# Nanobody mutations against a Roadblock/LAMTOR2 domain protein

The target was a Roadblock/LAMTOR2 domain-containing protein from the bacterial candidate phyla.

Target sequence: MSGPRLKLALEHDGASRGRHVRDIVEELKRLYGVRGALIVAPDGFVIAAELPGSVEVDSLAALAATLGRELETSATRMGRPSFSTALFSADDGTMFLAASRIGYLVVLAEAQVSVQAIRGALADAIALIEAAWAPGEATG

Starting nanobody, numbered sequentially along its chain: EVQLVESGGGLVQPGRSLTLSCAASGFTSRIILMGWYRQAPGKQRELVAAIVSRFTRYADSVKGRFTISRDNAKNSIYLQMNSLRPEDTALYYCAARPDGSRDLYWGQGTQVTVSS

Backbone model:
Amino acid sequence: MSGPRLKLALEHDGASRGRHVRDIVEELKRLYGVRGALIVAPDGFVIAAELPGSVEVDSLAALAATLGRELETSATRMGRPSFSTALFSADDGTMFLAASRIGYLVVLAEAQVSVQAIRGALADAIALIEAAWAPGEATG
Amino acid sequence: EVQLVESGGGLVQPGRSLTLSCAASGFTSRIILMGWYRQAPGKQRELVAAIVSRFTRYADSVKGRFTISRDNAKNSIYLQMNSLRPEDTALYYCAARPDGSRDLYWGQGTQVTVSS
């Protein structure tokens, strides 16, 4: 489902799915060492965001969508259906990128966070997100 | 072989309660998510409640009335449905997602009918 259709589907389904996704983003942001969280559709449409004011949301969304699509293409070339989680570490922080049925989850975290804890939380978040998008309701 | 078996459906009057049960068997990996979905005639299947680890999520229409719980030792989940309304009438499906899969496995469903 492209960004405009996904946005319309979220608005049409009322507060249920939109609230669900925003609640998940808020829970991710509350994790120890997490500075922000974002869910973006593959076309760059921001589905939900809880980011620090210093972060340009549209720029991060576009980057995450581009990286996510390239990682899925690379996984397909390696004979895999998709990737699960990628991380990009720098001196001042780590960005986690995870794939889901509706797009990509991004967590911006401090450099010293537990990678294992964040990956586990992302797996849980993806499972809950996809539970709300049963097969045949989102993209087919 | 993977199986999800629901039970506890039935015909009840508005305002009454039911408890649904679902037992999972045959999964070779850990089950990450278990949940309840429902489908009313002419409608698409919708999430009612889901549980992942300690986290739960509910459809807005059932919050405060329904409670999901999980017994990991038995790979089972339960849905306590209180203050039932006619609009809760639906076929209720148990669903599970094992680790390493994005697809849900589905049970056969148990009918809940709420009417006078």
């Amino acid at each position: 489902m492209s960004g405009p259709r996904l946005k319309l589907a979220l608005e049409h389904d009322g507060a249920s799915r939109g609230r669900h996704v925003r609640d998940i983003v808020e829970e991710l942001k509350r994790l120890y060492g997490v500075r922000g969280a974002l869910i973006v559709a593959p076309d760059g449409f921001v589905i939900a965001a809880e980011l620090p004011g210093s972060v340009e949301v549209d720029s991060l969304a576009a980057l995450a969508a581009t990286l996510g699509r390239e990682l899925e293409t690379s996984a397909t070339r390696m004979g895999r259906p998709s990737f699960s989680t990628a991380l990009f570490s720098a001196d001042d922080g780590t960005m986690f990128l995870a794939a889901s049925r509706i797009g990509y989850l991004v967590v911006l975290a401090e450099a010293q966070v537990s990678v294992q804890a964040i990956r586990g939380a992302l797996a849980d978040a993806i499972a809950l997100i996809e539970a709300a998008w049963a097969p045949g309701e989102a993209t087919g | 072989e993977v199986q999800l078996v629901e039970s506890g459906g039935g015909l009840v009057q508005p305002g009454r309660s039911l408890t649904l049960s679902c037992a999972a068997s045959g999964f070779t990996s850990r089950i990450i998510l278990m949940g309840w979905y429902r489908q009313a005639p002419g409608k698409q299947r919708e999430l009612v409640a889901a549980i992942v680890s300690r986290f739960t999520r509910y459809a807005d229409s059932v919050k405060g009335r329904f409670t999901i719980s999980r017994d990991n030792a038995k790979n089972s989940i339960y849905l306590q449905m209180n203050s039932l309304r006619p609009e809760d009438t639906a076929l209720y499906y148990c669903a599970a997602r094992p680790d390493g899969s994005r697809d849900l496995y589905w049970g056969q469903g148990t009918q809940v009918t709420v009417s006078s």

All structures and binding effects were computed rather than measured, and may be mistaken.

## Step 1: F55M and L104M

For predicted binding, F55M with L104M was about neutral, so the starting nanobody remained the parent, the best design so far. In CDR2, Phe55 had only grazed target Glu27, Asp124 and Leu128, and methionine settled against Leu128. Neither leucine nor methionine at CDR3 position 104 held a steady contact, so there was probably little to lose.

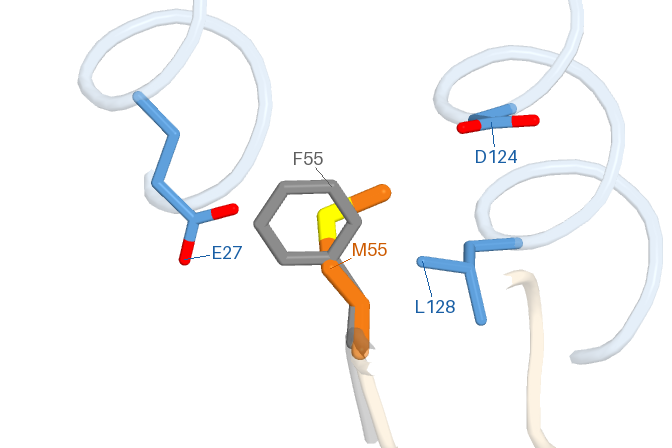
F55M, with the old side chain in gray, the new one in orange, and target Glu27, Asp124 and Leu128 in blue. The close-ups each come from a single predicted structure, whose polar contacts are dashed; a bond that most other predictions lack is treated as absent in the text.

## Step 2: R97L

The R97L variant showed greatly reduced predicted binding and was dropped. Arg97 in CDR3 had formed a salt bridge with target Glu130, and the variant could not be placed reliably. Removing the charge probably cost this parent an anchor.

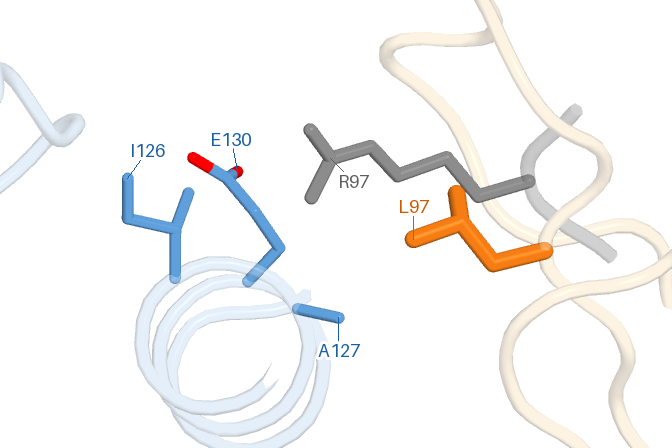
R97L beside target Ile126, Ala127 and Glu130.

## Step 3: R57P

The binder bearing R57P was predicted to outperform the parent and replaced it. Proline kept this CDR2 position against target His20 and Leu128 but gave up arginine's salt bridge to Glu27.

The nanobody shifted: its Ser53 gained packing and a hydrogen bond with target Asp124, and its Arg54 reached target Ala121, while its Leu33 and Leu47 left target Ala127 and Ala131, respectively. The compact, rigid proline may have allowed a fit worth more than the lost charge pair.

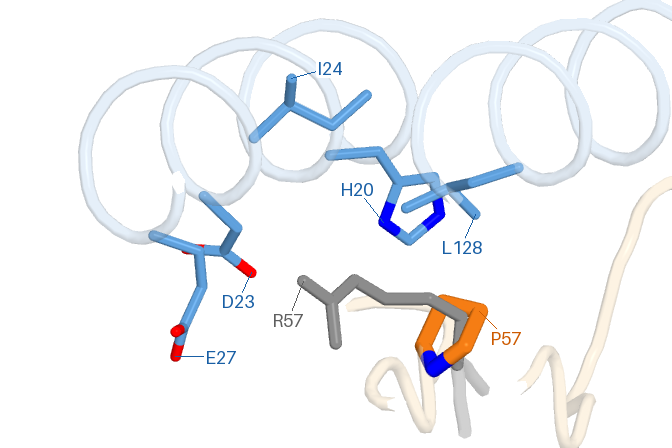
R57P with target His20, Glu27 and Leu128.

## Step 4: S53M and A59T

For modelled binding, S53M with A59T was highly detrimental, and neither was kept. In CDR2, Ser53 had hydrogen-bonded to target Asp124, while Ala59 had skimmed target Ser16 and His20. No convincing complex emerged. Methionine lacks serine's hydroxyl, but the effects of the two mutations could not be separated.

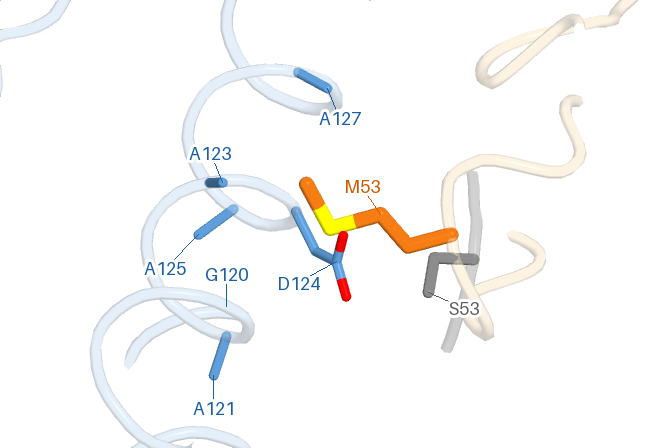
S53M laid onto the parent's pose, near target Gly120, Ala121 and Asp124.

## Step 5: R54H

The R54H variant showed much weaker computed binding and was discarded. Arg54 in CDR2 had rested on target Ala121 and formed a salt bridge with Asp124. Histidine, shorter and mostly uncharged, probably could not sustain that pairing, and the binder's placement became uncertain.

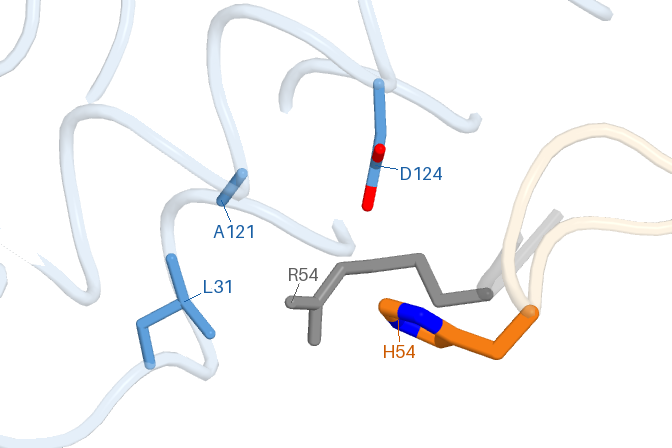
R54H superimposed on the parent's pose, with target Leu31, Ala121 and Asp124.

## Step 6: Y58P

The binder bearing Y58P fell far below the parent in the predictions. Tyr58 in CDR2 had only brushed target His20, so its contacts did not explain why the variant found no clear binding mode. Proline restricts the backbone and removes an amide hydrogen, which may have distorted this stretch.

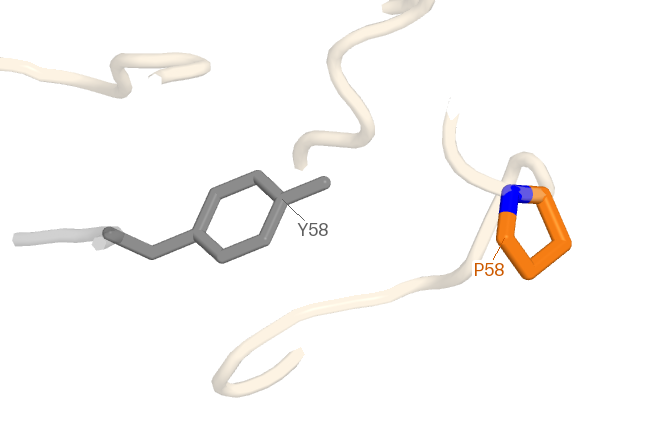
Y58P laid onto the parent's pose, with no target residue near enough to draw.

## Step 7: F55Y

As far as predicted binding went, F55Y was detrimental, and phenylalanine stayed. In this parent, Phe55 nestled among target Ile24, Glu27, Asp124, Ala125 and Leu128. The variant gave no dependable pose. Tyrosine adds only a hydroxyl, which may have been costly to bury among the nonpolar side chains there.

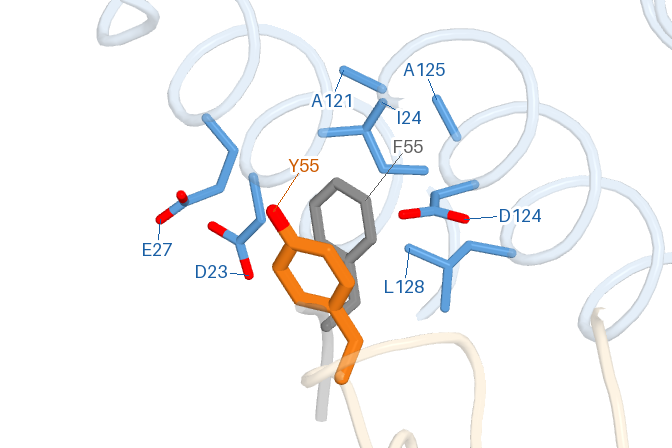
F55Y among target Ile24, Glu27, Asp124, Ala125 and Leu128.

## Step 8: F55W and P57L

The variant with F55W and P57L showed reduced modelled binding and was set aside. Trp55 lacked phenylalanine's contacts with target Ile24 and Ala125, while Leu57 kept target His20 and Leu128 and added Ala131 and Ala132.

The binder moved, gaining salt bridges from its Arg30, Arg54 and Asp99 to target Asp124, Glu27 and Arg119, respectively. However, its Tyr37 lost a hydrogen bond to the backbone of target Ala131, and its Leu47 and Arg54 lost packing. The added bulk may have displaced a better fit.

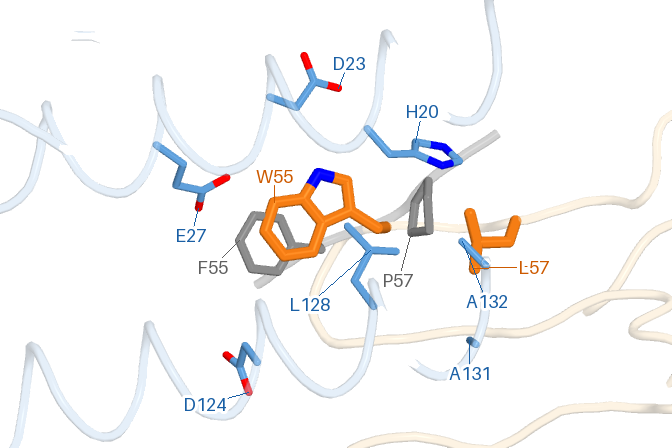
F55W and P57L with target His20, Glu27, Asp124, Leu128, Ala131 and Ala132.

## Step 9: S53R and R97L

The binder bearing S53R and R97L far outperformed the parent in the predictions, and both mutations were carried forward. Arg53 gave up serine's hydrogen bond and only grazed target Asp124, whereas Leu97 packed against target Ala127 and Glu130. Binder Ile32 and Leu33 also closed onto target Ala127, and binder Arg54 onto target Asp124.

In step 2, R97L had removed a salt bridge, but by now Arg97 scarcely reached target Glu130, so leucine plausibly added packing at little cost. Its share of the gain could not be separated from that of S53R.

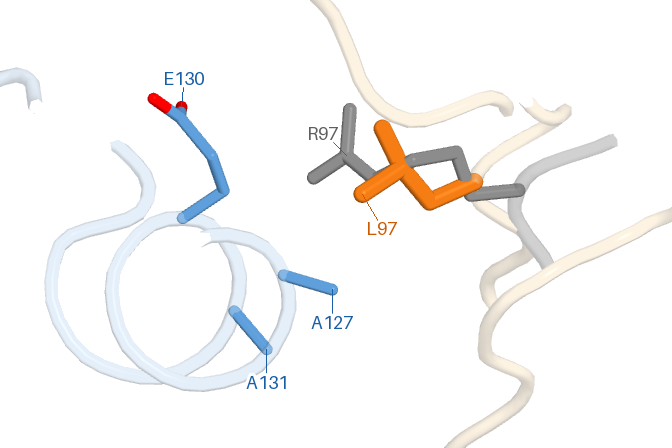
R97L beside target Ala127, Glu130 and Ala131.

## Step 10: I32R, A59V and D103I

For computed binding, I32R, A59V and D103I together were beneficial, giving a new parent. In CDR1, Arg32 preserved isoleucine's packing on target Ala123 and Ala127 and added a salt bridge to Asp124, as suits a hydrocarbon stem with a charged tip. Val59, like alanine, merely skimmed target Ser16 and Arg19, and CDR3 position 103 still made no lasting contact. The contacts pointed toward I32R, but no variant isolated it.

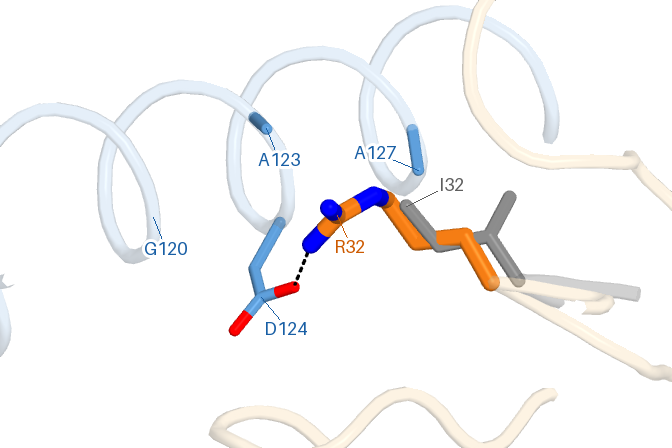
I32R with target Ala123, Asp124 and Ala127.

## Step 11: Y58Q and V59N

The variant with Y58Q and V59N showed sharply reduced predicted binding and was dropped. Binder Tyr58 had made a backbone hydrogen bond to target Arg19, whereas Gln58 only brushed target His20. Asn59 remained peripheral, near target Ser16. Binder Leu47 left target Ala132, although binder Arg32 gained a hydrogen bond to the backbone of target Gly120. The pair may have repositioned the CDR2 backbone.

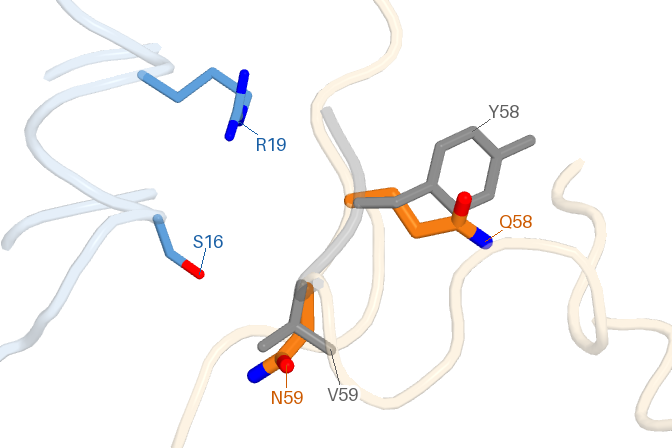
Y58Q and V59N near target Ser16 and Arg19.

## Step 12: R32F, V52H and L104R

The binder bearing R32F, V52H and L104R was predicted to underperform the parent severely. Phenylalanine could not reproduce Arg32's salt bridge to target Asp124, and histidine enlarged CDR2 position 52, where valine had lain against that same aspartate. Binder Leu104 had made only glancing contacts. With no reliable pose, the responsible mutation remained unclear.

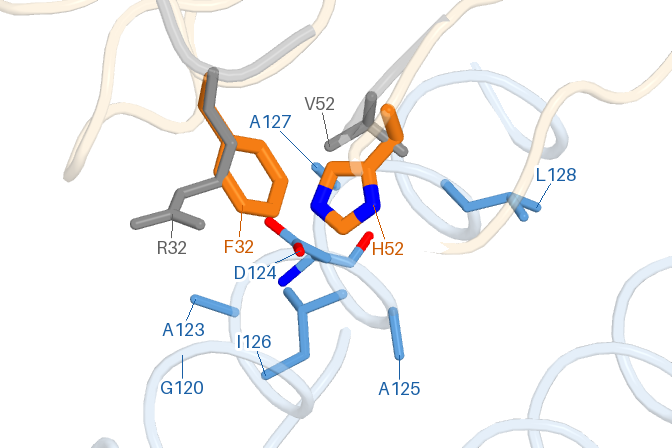
R32F and V52H laid onto the parent's pose, with target Ala123, Asp124, Ala127 and Leu128.

## Step 13: P57R

For predicted binding, the reversal P57R was detrimental, so proline stayed. Arginine retained packing on target His20 and Leu128 and recovered the salt bridge to Glu27. Yet the binder shifted, and despite new packing elsewhere, its Arg54 lost target Ala121 and the salt bridge to Asp124. As in step 3, proline seemed to help by positioning its neighbors.

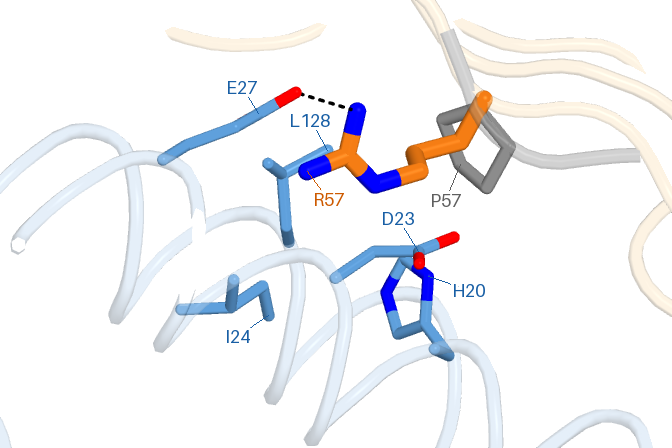
P57R with target His20, Glu27 and Leu128.

## Step 14: F55W

The F55W variant showed reduced computed binding and was not kept. Tryptophan retained target Ile24, Glu27, Ala125 and Leu128 but lost Asp124. Binder Arg53 gained a salt bridge to that aspartate, while binder Pro57 parted from target His20. The larger ring probably fitted this site less well.

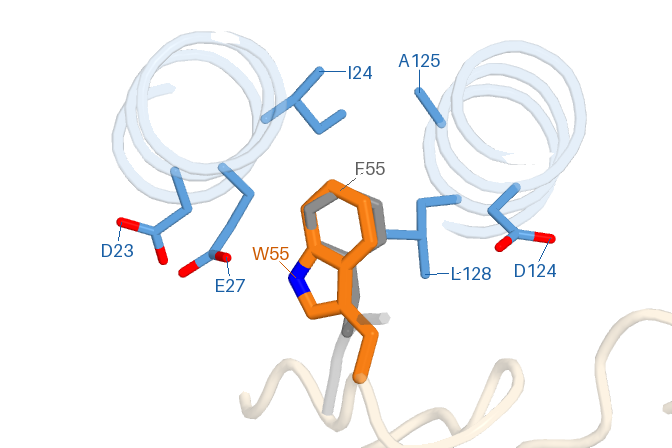
F55W among target Ile24, Glu27, Asp124, Ala125 and Leu128.

## Step 15: R54W

The binder bearing R54W fell far short of the parent in modelled binding. Tryptophan kept target Ala121 and reached Glu27 and Leu28, but exchanged the Asp124 salt bridge for a hydrogen bond. Neighboring binder Phe55 lost target Ile24, Asp124 and Ala125. Together with R54H, this suggested that the position needed arginine's charge and flexible reach.

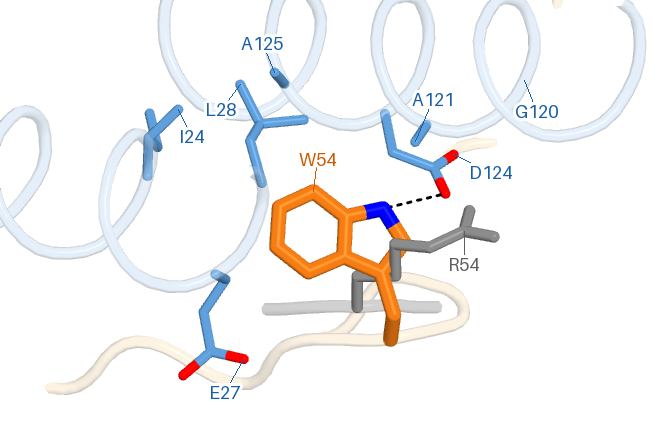
R54W with target Glu27, Leu28, Ala121 and Asp124.

## Step 16: V52Y

As far as predicted binding went, V52Y was strongly detrimental, and valine stayed. Binder Val52 had sat against target Asp124, and the variant could not be positioned with confidence. There was probably too little room for a ring, consistent with the V52H-containing variant.

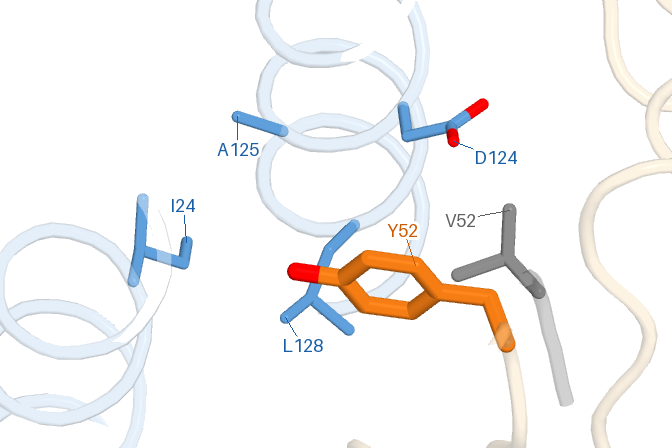
V52Y near target Ile24, Asp124, Ala125 and Leu128.

## Step 17: R53I

The R53I variant showed far weaker predicted binding and was discarded. Where arginine had hardly met target Asp124, isoleucine added packing and a backbone hydrogen bond. However, binder Arg54 traded its salt bridge to that aspartate for a backbone hydrogen bond, and binder Phe55 and Tyr37 lost target Leu128 and Ala134, respectively. The branched, uncharged residue may have rearranged the loop at its neighbors' expense.

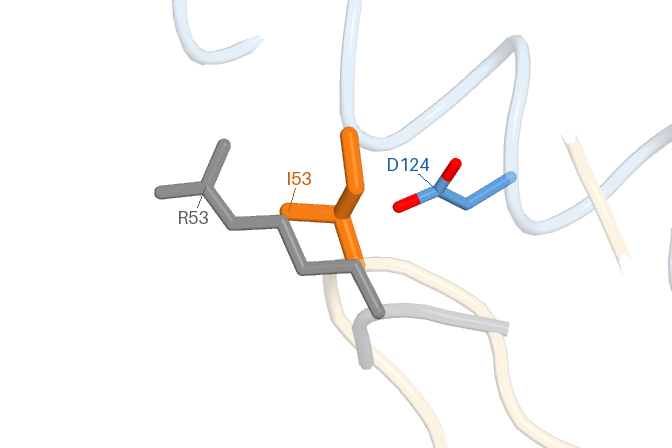
R53I beside target Asp124.

## What this target wanted from a binder

The best design came from step 10 and carried I32R, S53R, R57P, A59V, R97L and D103I. It was predicted to bind far better than the start, with a confidently modelled interface.

Final sequence: EVQLVESGGGLVQPGRSLTLSCAASGFTSRIRLMGWYRQAPGKQRELVAAIVRRFTPYVDSVKGRFTISRDNAKNSIYLQMNSLRPEDTALYYCAALPDGSRILYWGQGTQVTVSS

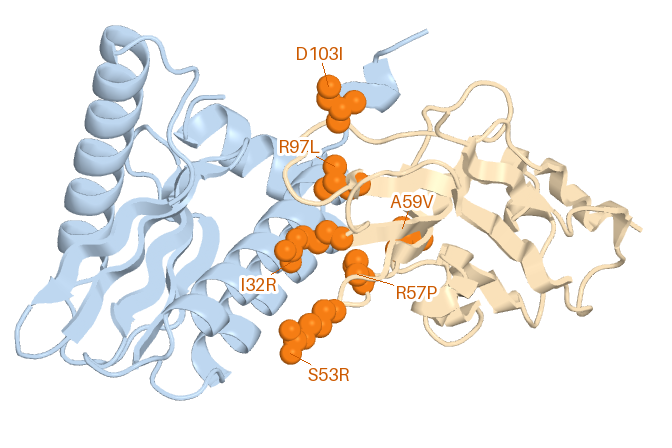
The final complex, with the target in pale blue, the binder in pale orange, and side chains differing from the start as orange spheres.

The predictions favored arginines at binder positions 32 and 54, both paired with target Asp124, and arginine over isoleucine at 53. They favored closely fitted nonpolar side chains on the target's helices: a small Val52, Phe55 between target Ile24 and Leu128, Pro57 against target His20 and Leu128, and Leu33 on target Ala127. Binder Leu97 also suited that patch, though it was favored only alongside Pro57 and Arg53. Framework Tyr37 and Leu47 covered the region around target Ala131, while the binder's Tyr58 backbone and Asp60 engaged target Arg19.

Within this arrangement, the predictions disfavored rings at binder positions 52 and 54, tyrosine or tryptophan at 55, and proline at 58. They also weighed against added contacts, even salt bridges, that came at the cost of those made by the binder's Arg54, Phe55 and Pro57.